# What a minibinder needs on the strand face of a PqqD family protein

The surface to cover here is mostly the exposed face and edge of a β-sheet, greasy in the middle and dotted with charge at one end, with a helix alongside that adds both oily and acidic side chains. It belongs to a bacterial PqqD family protein, a family best known for a small peptide-binding protein in the biosynthesis of the cofactor PQQ. The binder is a 63-residue minibinder: a short N-terminal strand followed by three helices.

Everything below is computed: the structures are predicted, and the binding outcomes come from scoring those predicted interfaces, not from measurements.

Target: MSSPSTPAGRPSAPGKRYVARSKQVAARRLGDEVMIMVGSEATVYTLNEVAAAIWEEADGVTPLDEIVQQRICREFDVAPAAALEDALALVEELAGHGVLIVSDTPIAQNNPPAAPEKEPG

Starting binder: PEYFIIIPYNIKELFKDYLNDDELVEAFIEYFEENGKEVDREELKEVVEDFKEYFKEYFLFFQ

Predicted starting complex, target first:
Amino acid sequence: MSSPSTPAGRPSAPGKRYVARSKQVAARRLGDEVMIMVGSEATVYTLNEVAAAIWEEADGVTPLDEIVQQRICREFDVAPAAALEDALALVEELAGHGVLIVSDTPIAQNNPPAAPEKEPG
Amino acid sequence: PEYFIIIPYNIKELFKDYLNDDELVEAFIEYFEENGKEVDREELKEVVEDFKEYFKEYFLFFQ
Repeated sequence: MSSPSTPAGRPSAPGKRYVARSKQVAARRLGDEVMIMVGSEATVYTLNEVAAAIWEEADGVTPLDEIVQQRICREFDVAPAAALEDALALVEELAGHGVLIVSDTPIAQNNPPAAPEKEPG
Repeated sequence: PEYFIIIPYNIKELFKDYLNDDELVEAFIEYFEENGKEVDREELKEVVEDFKEYFKEYFLFFQ
């Protein structure tokens, strides 16, 4: 437990973050990459092969650290913890654009926005 | 992060001049070919066609 002392936050498990694809965007695989259209921003994002793997594995129930080990650490000589931190930064950025949903708990298929618990606060 | 590459392409200006779906699709393809990574044109065309219903909702917002 790298951060058990946070009184306001309670980490469910280190590296146990879950990511789901937003239903508010359109996406299509293009070769080894993925194109994602975010209409509210009038922007298309292209994700290279490695970033696209995160998108494609984002089913809401596979822990992000597992996705990273399967898709990133196999191809790149990078420590799993470092790759996970990079992936967390990636998914937080995409979540900020409405592309992904990030949660400390698994995301139900019927309830994609399980992550924004601080919205009503 | 160098192995995670995300490139944004703002397409707002593509919508300002186009009167029909076919012109929008071709403009999108040309924009991407000139500013994006190398992609197969036929695959890109299929992607843009799949986005067409999404474009219609978005396009009405900008009209």

In the starting model, the binder's N-terminal segment runs along the target's edge strand, with backbone hydrogen bonds from I5, I7, Y9 and I11 to N48, T46, V44 and A42. Binder F4 sits in an oily pocket between that strand and the target helix around L90. Helix 3 of the binder crosses the sheet, where F51, Y54 and F55 cover A26 and M37, while E46 and D50 form salt bridges with target R28. Each round tries edits on the best design so far.

## F4Y and V47I

F4 is the pocket residue, packed against target V50, A51, I54, I72, D86, A87 and L90. V47, on helix 3, touches R28 and M35.

The predicted outcome of F4Y with V47I is no real change in binding to the target, so the best design so far stays as it is. Y4 now lies against Y45, L47, L90, E93 and L94, with a hydrogen bond to E93, and I47 adds L30 to its old contacts. Tyrosine's polar hydroxyl probably suits the acidic rim better than the oily pocket, which would make this a trade.

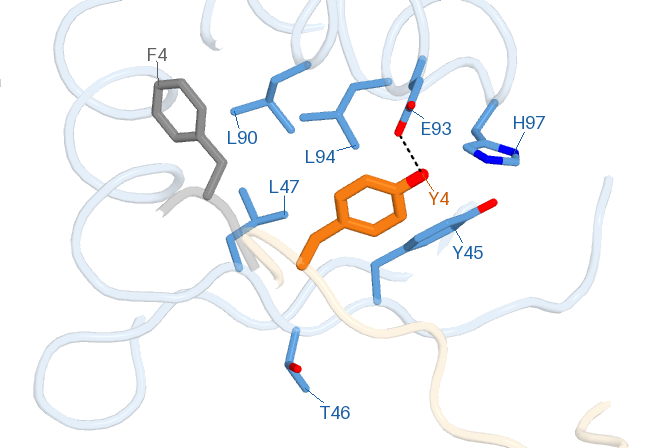
Close-up of F4Y, with the old side chain in gray, the new one in orange and target residues including Y45, L90, E93 and H97 in blue. Only one of the repeated predictions is pictured each time, with dashes for its possible hydrogen bonds; a bond that most other predictions lack is treated as absent in the text.

## Y3N and I7H

Y3 packs on target F76 and D86 and hydrogen-bonds to D86, while its backbone bonds to N48. I7 contributes only backbone pairing with T46.

In our computational screen, Y3N plus I7H is predicted to leave binding unchanged, and neither edit is kept. N3 keeps the backbone bond to N48 but loses the contacts with F76 and D86, as expected for a shorter side chain. H7 keeps the pairing with T46. The backbone contacts survive both swaps, which may be why so little changes.

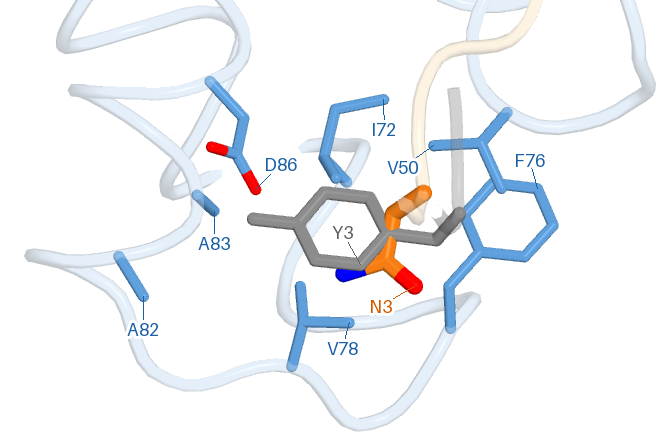
Close-up of Y3N beside target residues including V50, F76 and D86.

## F4Y and Y9G

F4Y returns, this time with Y9G. Y9 pairs with target V44 through its backbone and rests its ring on T46.

Consider F4Y with Y9G, which tends to worsen binding in the predictions; the best design so far stands. The binder shifts on the target. Y4 again finds the rim, now bonding to both E93 and H97, but G9 makes no steady contact. Glycine has no side chain to lay on T46 and is more flexible, so it is a plausible culprit, though this pairing doesn't isolate it.

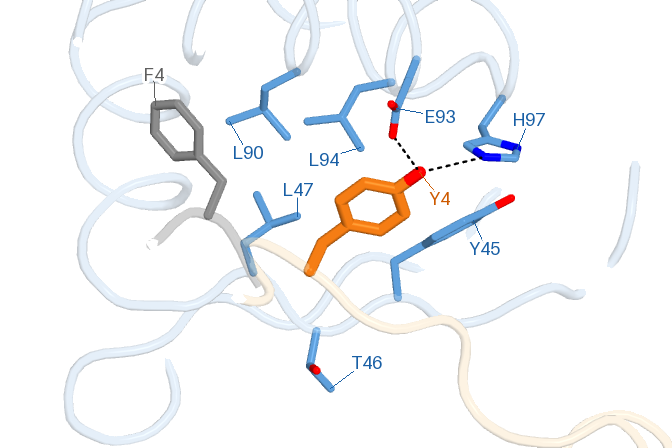
Close-up of F4Y in the shifted pose, with target residues including Y45, L90, E93 and H97.

## K37Q and F51W

K37, in the loop before helix 3, forms a salt bridge with target E33. F51 fills the middle of helix 3's footprint, on A26, A27, R28, M35 and M37.

The predicted outcome of K37Q with F51W is a loss of binding to the target, and the best design so far is unchanged. The model doesn't place this variant reliably, so its new contacts can't be read. Glutamine carries no charge and can't form the salt bridge with E33, which may be part of the cost; the share due to the larger tryptophan is unknown.

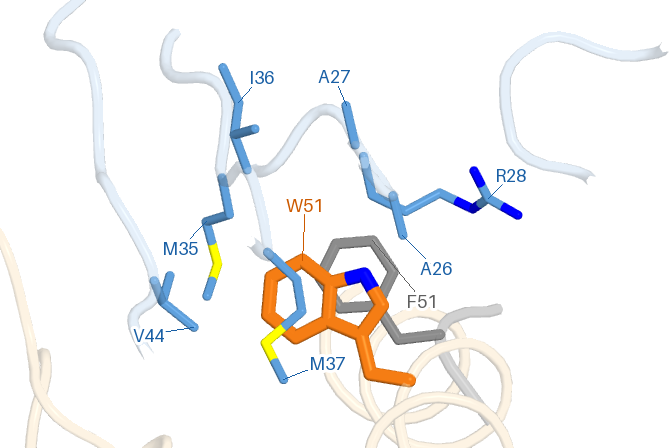
Close-up of F51W near target residues including A26, R28, M35 and M37.

## Y3W, F4Q, F28L and F51A

This round changes four aromatics. Y3 and F4 hold the contacts already described near D86 and L90, F28 on helix 2 touches V44, and F51 covers A26 through M37.

In our computational screen, this foursome is predicted to weaken binding by a large margin, and all four edits are dropped. No dependable placement comes out of the model. F4Q puts a polar group into an oily pocket and F51A removes most of a side chain, so lost greasy contact is a reasonable guess, but the blame can't be divided.

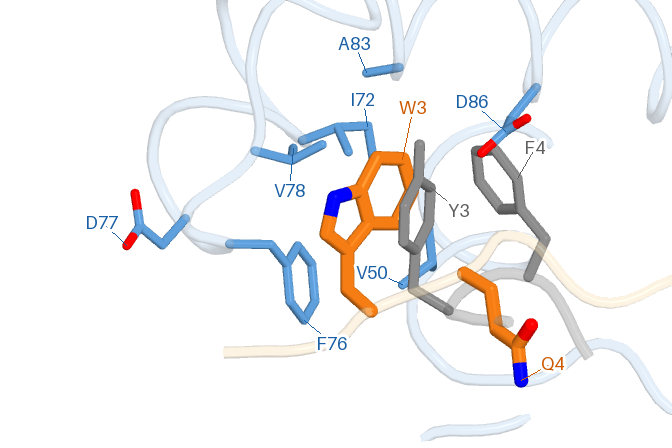
Close-up of Y3W and F4Q near target residues including V50, F76 and D86.

## I7Y, F28V, V47E and Y54L

I7 pairs with T46, F28 touches V44, and V47 touches R28 and M35. Y54 packs on V25, A26, M37 and G39, and its side chain hydrogen-bonds to the backbone of Q24 and G39.

Consider I7Y, F28V, V47E and Y54L together, which tend to worsen binding badly in the predictions; the best design so far holds. Again the modelled pose is too uncertain to interpret. One likely contributor is Y54L, since leucine has no polar group to replace tyrosine's hydrogen bonds, but three other edits come with it.

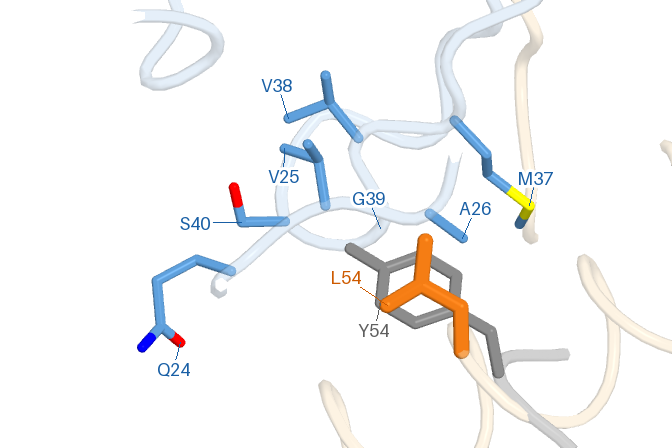
Close-up of Y54L laid onto the earlier design's pose, with target residues including Q24, A26, M37 and G39.

## V39I and E43Y

Both residues sit by target L30. V39 packs on it from the loop; E43, at the start of helix 3, packs on it too and hydrogen-bonds to the backbone of G31.

The predicted outcome of V39I with E43Y is a loss of binding to the target, so neither edit is carried forward. The new contacts are not resolved with any certainty. E43Y swaps a charged side chain for a bulkier aromatic one, which may crowd this spot, though V39I could also contribute.

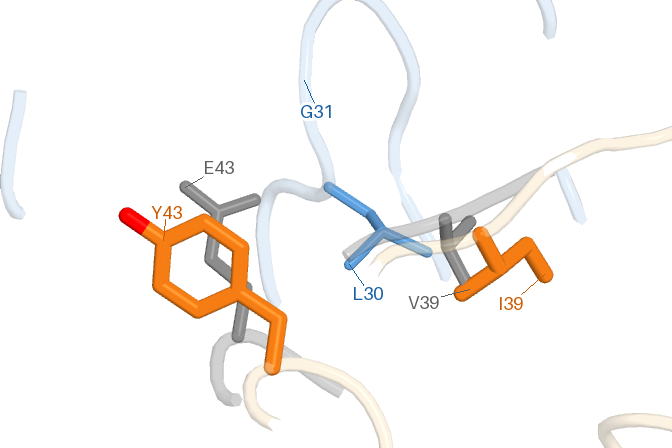
Close-up of E43Y and V39I beside target L30 and G31.

## I5L and F51L

I5 pairs with N48 through its backbone and packs on it. F51 has the broad contact with A26, A27, R28, M35 and M37.

In our computational screen, I5L plus F51L is predicted to leave binding unchanged, and the best design so far stays put. L5 reproduces the contacts of I5. L51 gives up all the old F51 contacts and touches V44 instead. Since leucine is still oily, the sheet may tolerate a smaller greasy residue here, at least alongside I5L.

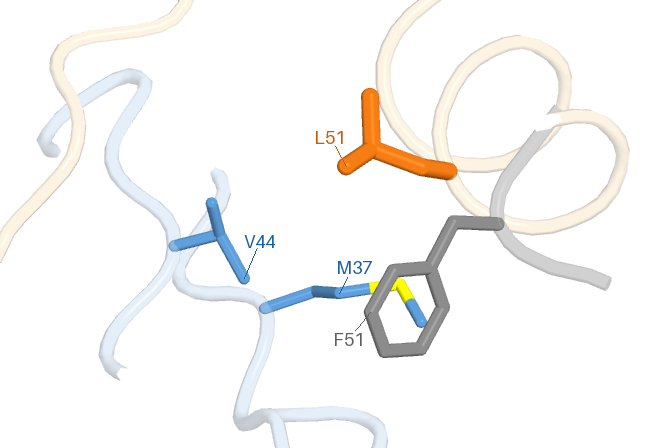
Close-up of F51L with target M37 and V44.

## E43W

This is a single edit at the residue that packs on L30 and bonds to the backbone of G31.

Consider E43W, which tends to worsen binding severely in the predictions; E43 is retained. The model gives no trustworthy position for W43. With nothing else changed, the loss belongs to this edit. Tryptophan is large and uncharged where glutamate is slimmer and acidic, so crowding and the loss of the G31 bond are both plausible reasons.

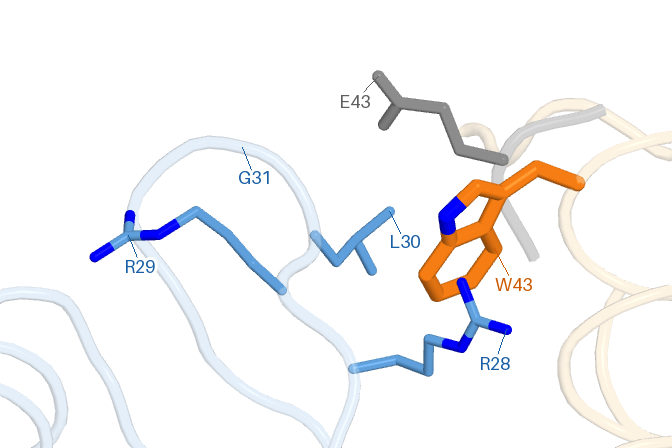
Close-up of E43W with target R28, R29, L30 and G31.

## I5L, L44M, F51W and Y54R

I5 and F51 are back, joined by L44, which packs on M35, and Y54, with its packing on A26 and M37 and its bonds to the backbone of Q24 and G39.

The predicted outcome of these four edits is a loss of binding to the target, and none is kept. The predicted placement is too loose to list new contacts. Y54R brings a positive charge to a largely oily patch, which may hurt, but the round can't separate it from F51W or the others.

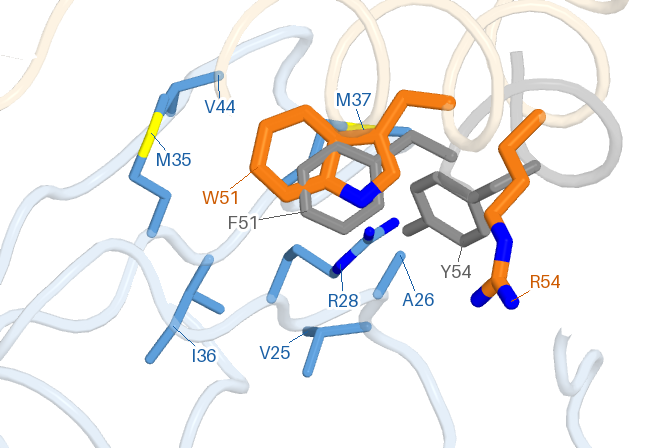
Close-up of F51W and Y54R near target residues including V25, A26, M35 and M37.

## F4N

This edit changes only the pocket residue, F4, with its contacts from V50 to L90.

In our computational screen, F4N is predicted to weaken binding, so F4 remains. N4 makes only faint contact with N48 and L90, and I5 loses its backbone bonds with N48. The likely reason is simple: asparagine is small and polar, and the pocket is oily. Because the edit stands alone, the loss is its own.

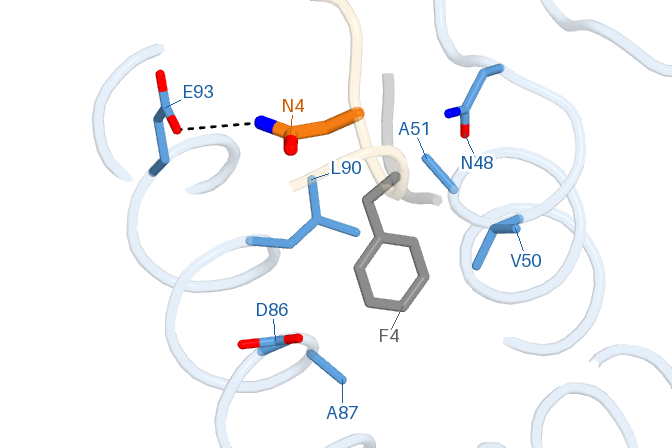
Close-up of F4N with target residues including N48, V50, D86 and L90.

## F28N, D50Y, F51I and F55Y

F28 touches V44, D50 forms a salt bridge with R28, F51 covers A26 through M37, and F55 packs on M37.

Consider this set of four, which tends to worsen binding in the predictions; the best design so far is still the start. The pose is not settled enough to read. D50Y removes a negative charge facing R28, a probable cost, but it arrives with three other changes.

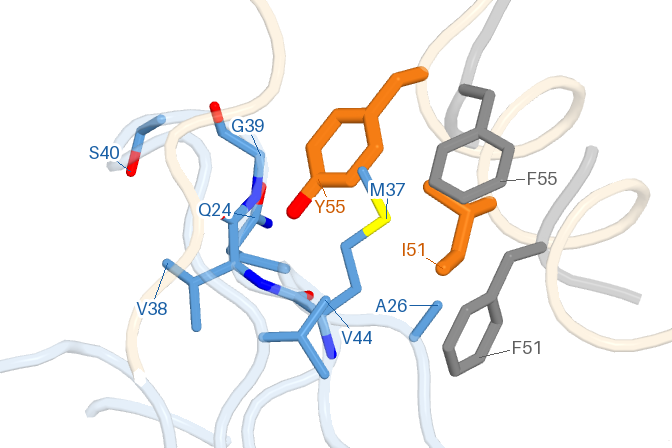
Close-up of F51I and F55Y laid onto the earlier design's pose, with target residues including A26, M37, G39 and V44.

## I6K and I7F

I6 packs on target Y45, L90 and L94. I7 offers only backbone pairing with T46.

The predicted outcome of I6K with I7F is a gain in binding to the target, and both edits are carried forward. K6 now lies along T43 and Y45, while F7 pairs with V44 instead of T46 and packs on it. Y3 also gains contact with V50. An aromatic ring on V44 adds oily contact that I7 lacked, which may help, but the two edits are not separated.

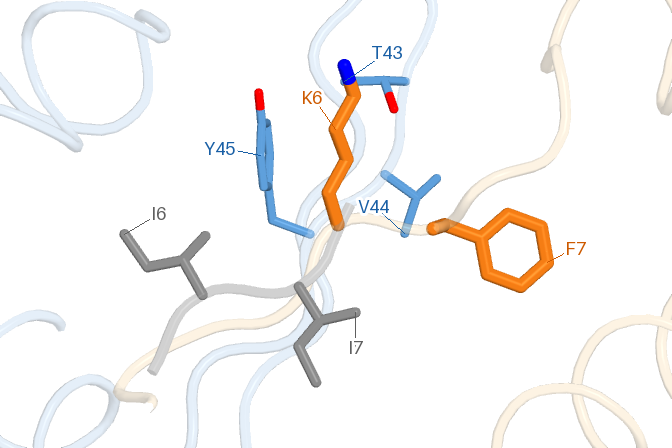
Close-up of I6K and I7F with target T43, V44 and Y45.

## E2P, L19P, V47I and F51V

In the new best design, E2 bonds to N48 through its backbone, L19 touches nothing on the target, V47 packs on R28 and M35, and F51 packs on A26, M35, I36, M37 and V44.

In our computational screen, this combination is predicted to strengthen binding by a large margin, and all four edits are kept. P2 holds the N48 bond, I47 adds L30, and V51 shrinks to contact with M37 alone. Elsewhere, Y31 now bonds to T46 and K37 to the backbone of L30. The larger I47 probably helps by covering more oily surface, but the contacts don't account for the size of the gain or show which edit drives it.

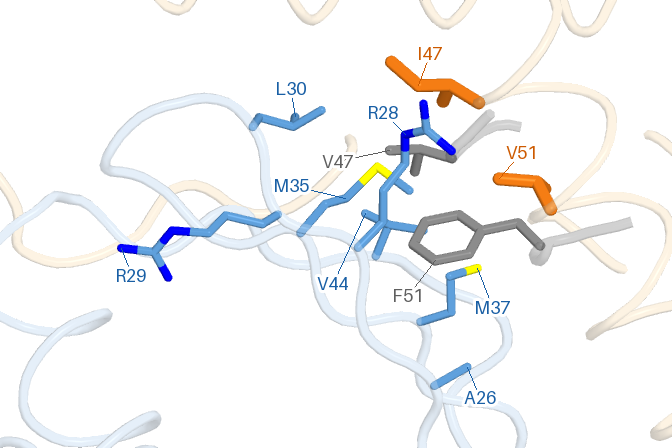
Close-up of F51V and V47I with target residues including R28, L30, M35 and M37.

## Y54K and Y58W

Y54 packs on V25, A26, M37, V38 and G39, and its side chain bonds to the backbone of Q24, M37 and G39. Y58 packs on G39 and S40 and bonds to the backbone of S40.

Consider Y54K with Y58W, which tends to worsen binding sharply in the predictions; both tyrosines stay. K54 keeps only A26 and M37, while W58 moves onto much of the surface Y54 used to cover. The hydrogen bonds of both tyrosines disappear, a likely reason for the loss, though the pair is not split.

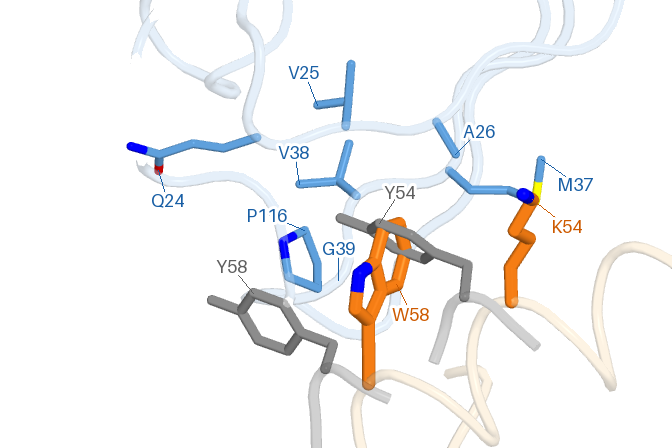
Close-up of Y54K and Y58W with target residues including Q24, A26, M37 and G39.

## F7W, E46Q, Y54I and F59Y

F7 packs on V44 and pairs with it, E46 forms a salt bridge with R28, Y54 has the contacts just described, and F59 packs on A42.

The predicted outcome of these four edits is a large loss of binding to the target, and the best design so far is unchanged. W7 reaches M35, V44 and Y45 and bonds to T46, so that position gains contact. Q46 still touches R28 but without a charge, I54 keeps only A26, and Y59 touches nothing steadily. The lost salt bridge and tyrosine bonds probably outweigh what W7 adds.

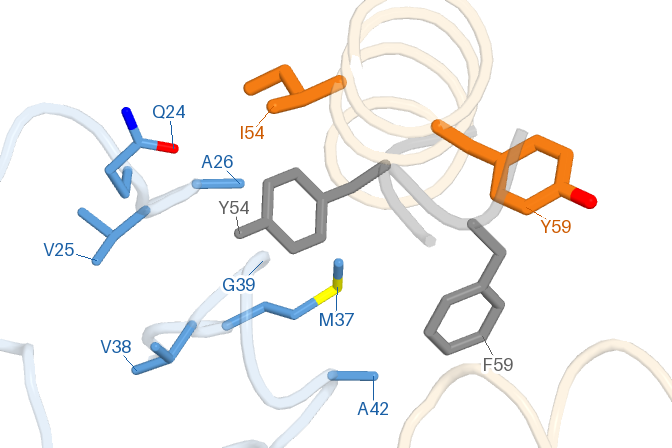
Close-up of Y54I and F59Y with target residues including Q24, A26, M37 and A42.

## N35H and V51I

N35, on helix 2, only grazes T46. V51 packs on M37.

In our computational screen, N35H plus V51I is predicted to weaken binding, so N35 and V51 stay. I51 reaches V44 as well as M37, yet K37 loses its contacts with L30 and Y31 loses its bond to the backbone of T46. H35 touches nothing steadily. Extra oily contact at 51 evidently doesn't make up for the rest, and which edit disturbs the neighbors is unclear.

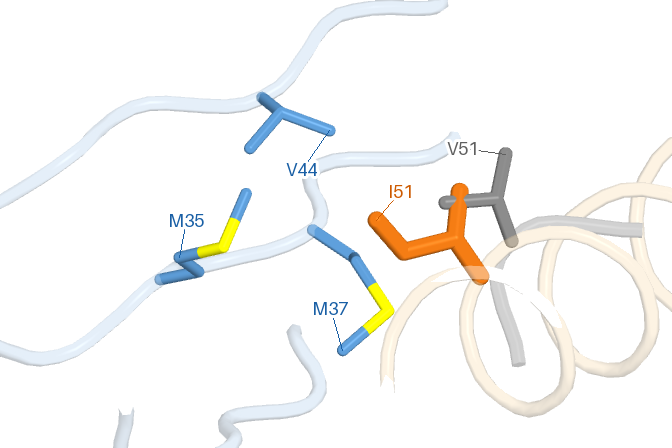
Close-up of V51I with target M35, M37 and V44.

## E57I

E57 is on helix 3 and makes no steady contact with the target.

Consider E57I, which tends to improve binding in the predictions; it joins the best design so far. I57 touches nothing on the target either. The one new contact is a salt bridge between binder E53 and target K118. It may contribute, but the contacts don't really explain how this edit brings the gain.

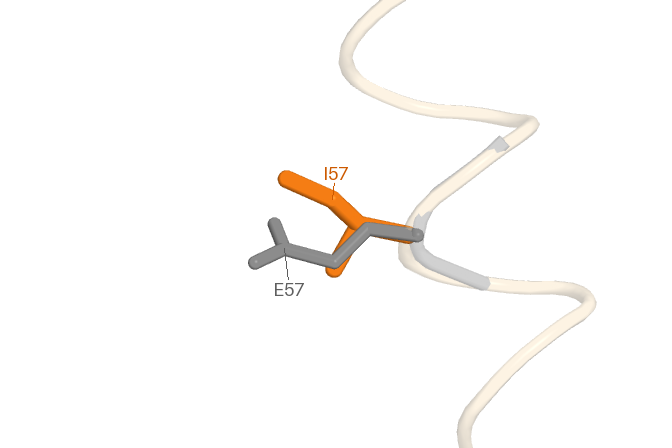
Close-up of E57I, with no target residue close enough to be drawn.

## The best design overall

The strongest prediction belongs to the design carrying E2P, I6K, I7F, L19P, V47I, F51V and E57I, and it ranks far above the start.

Final binder: PPYFIKFPYNIKELFKDYPNDDELVEAFIEYFEENGKEVDREELKEIVEDVKEYFKIYFLFFQ

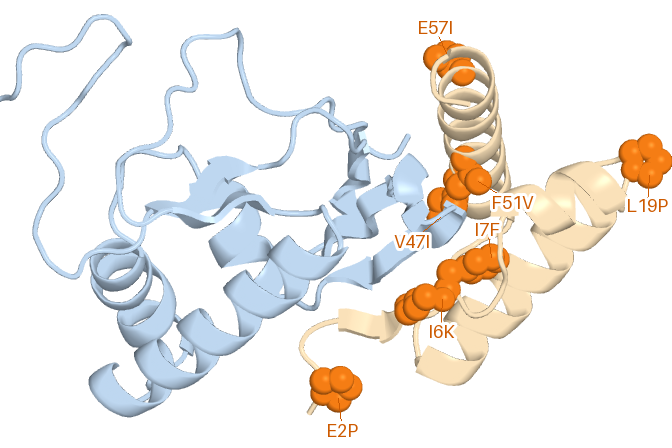
The whole final complex, with the target in pale blue, the binder in pale orange and the side chains that differ from the start as orange spheres.

## What this target wants from a binder

The predictions favor a binder strand that pairs with the target's edge from A42 to N48, anchored by an oily residue at position 4. F4N fails on its own there, and F4Q goes down in a group. Tyrosine is less clear: level in one pairing, worse in the other. At position 7, phenylalanine over V44 appears in a winning pair with K6, while tryptophan and tyrosine appear only in losing groups.

On helix 3, the safest reading is to keep Y54. Leucine, arginine, lysine and isoleucine all come with losses, and where the pose can be read, the hydrogen bonds to the target's backbone are gone. No round tests Y54 alone, so that remains an inference. Keep acids at 46 and 50 facing R28 and a lysine at 37 facing E33; the edits that remove these charges all sit in losing combinations. Keep glutamate at 43, because E43W is heavily penalized by itself.

Position 47 favors a medium-sized oily residue: isoleucine is neutral in one round and part of a large gain in another. Position 51 doesn't seem to need a big aromatic, since valine belongs to that same gain and leucine to a neutral pair, but alanine, isoleucine and tryptophan appear only in losing sets. What to avoid, then, is polar side chains in the oily pocket, bulky aromatics beside L30 and G31, and the loss of charges that face R28 or E33. And as E57I shows, a residue that never touches the target can still shift the prediction.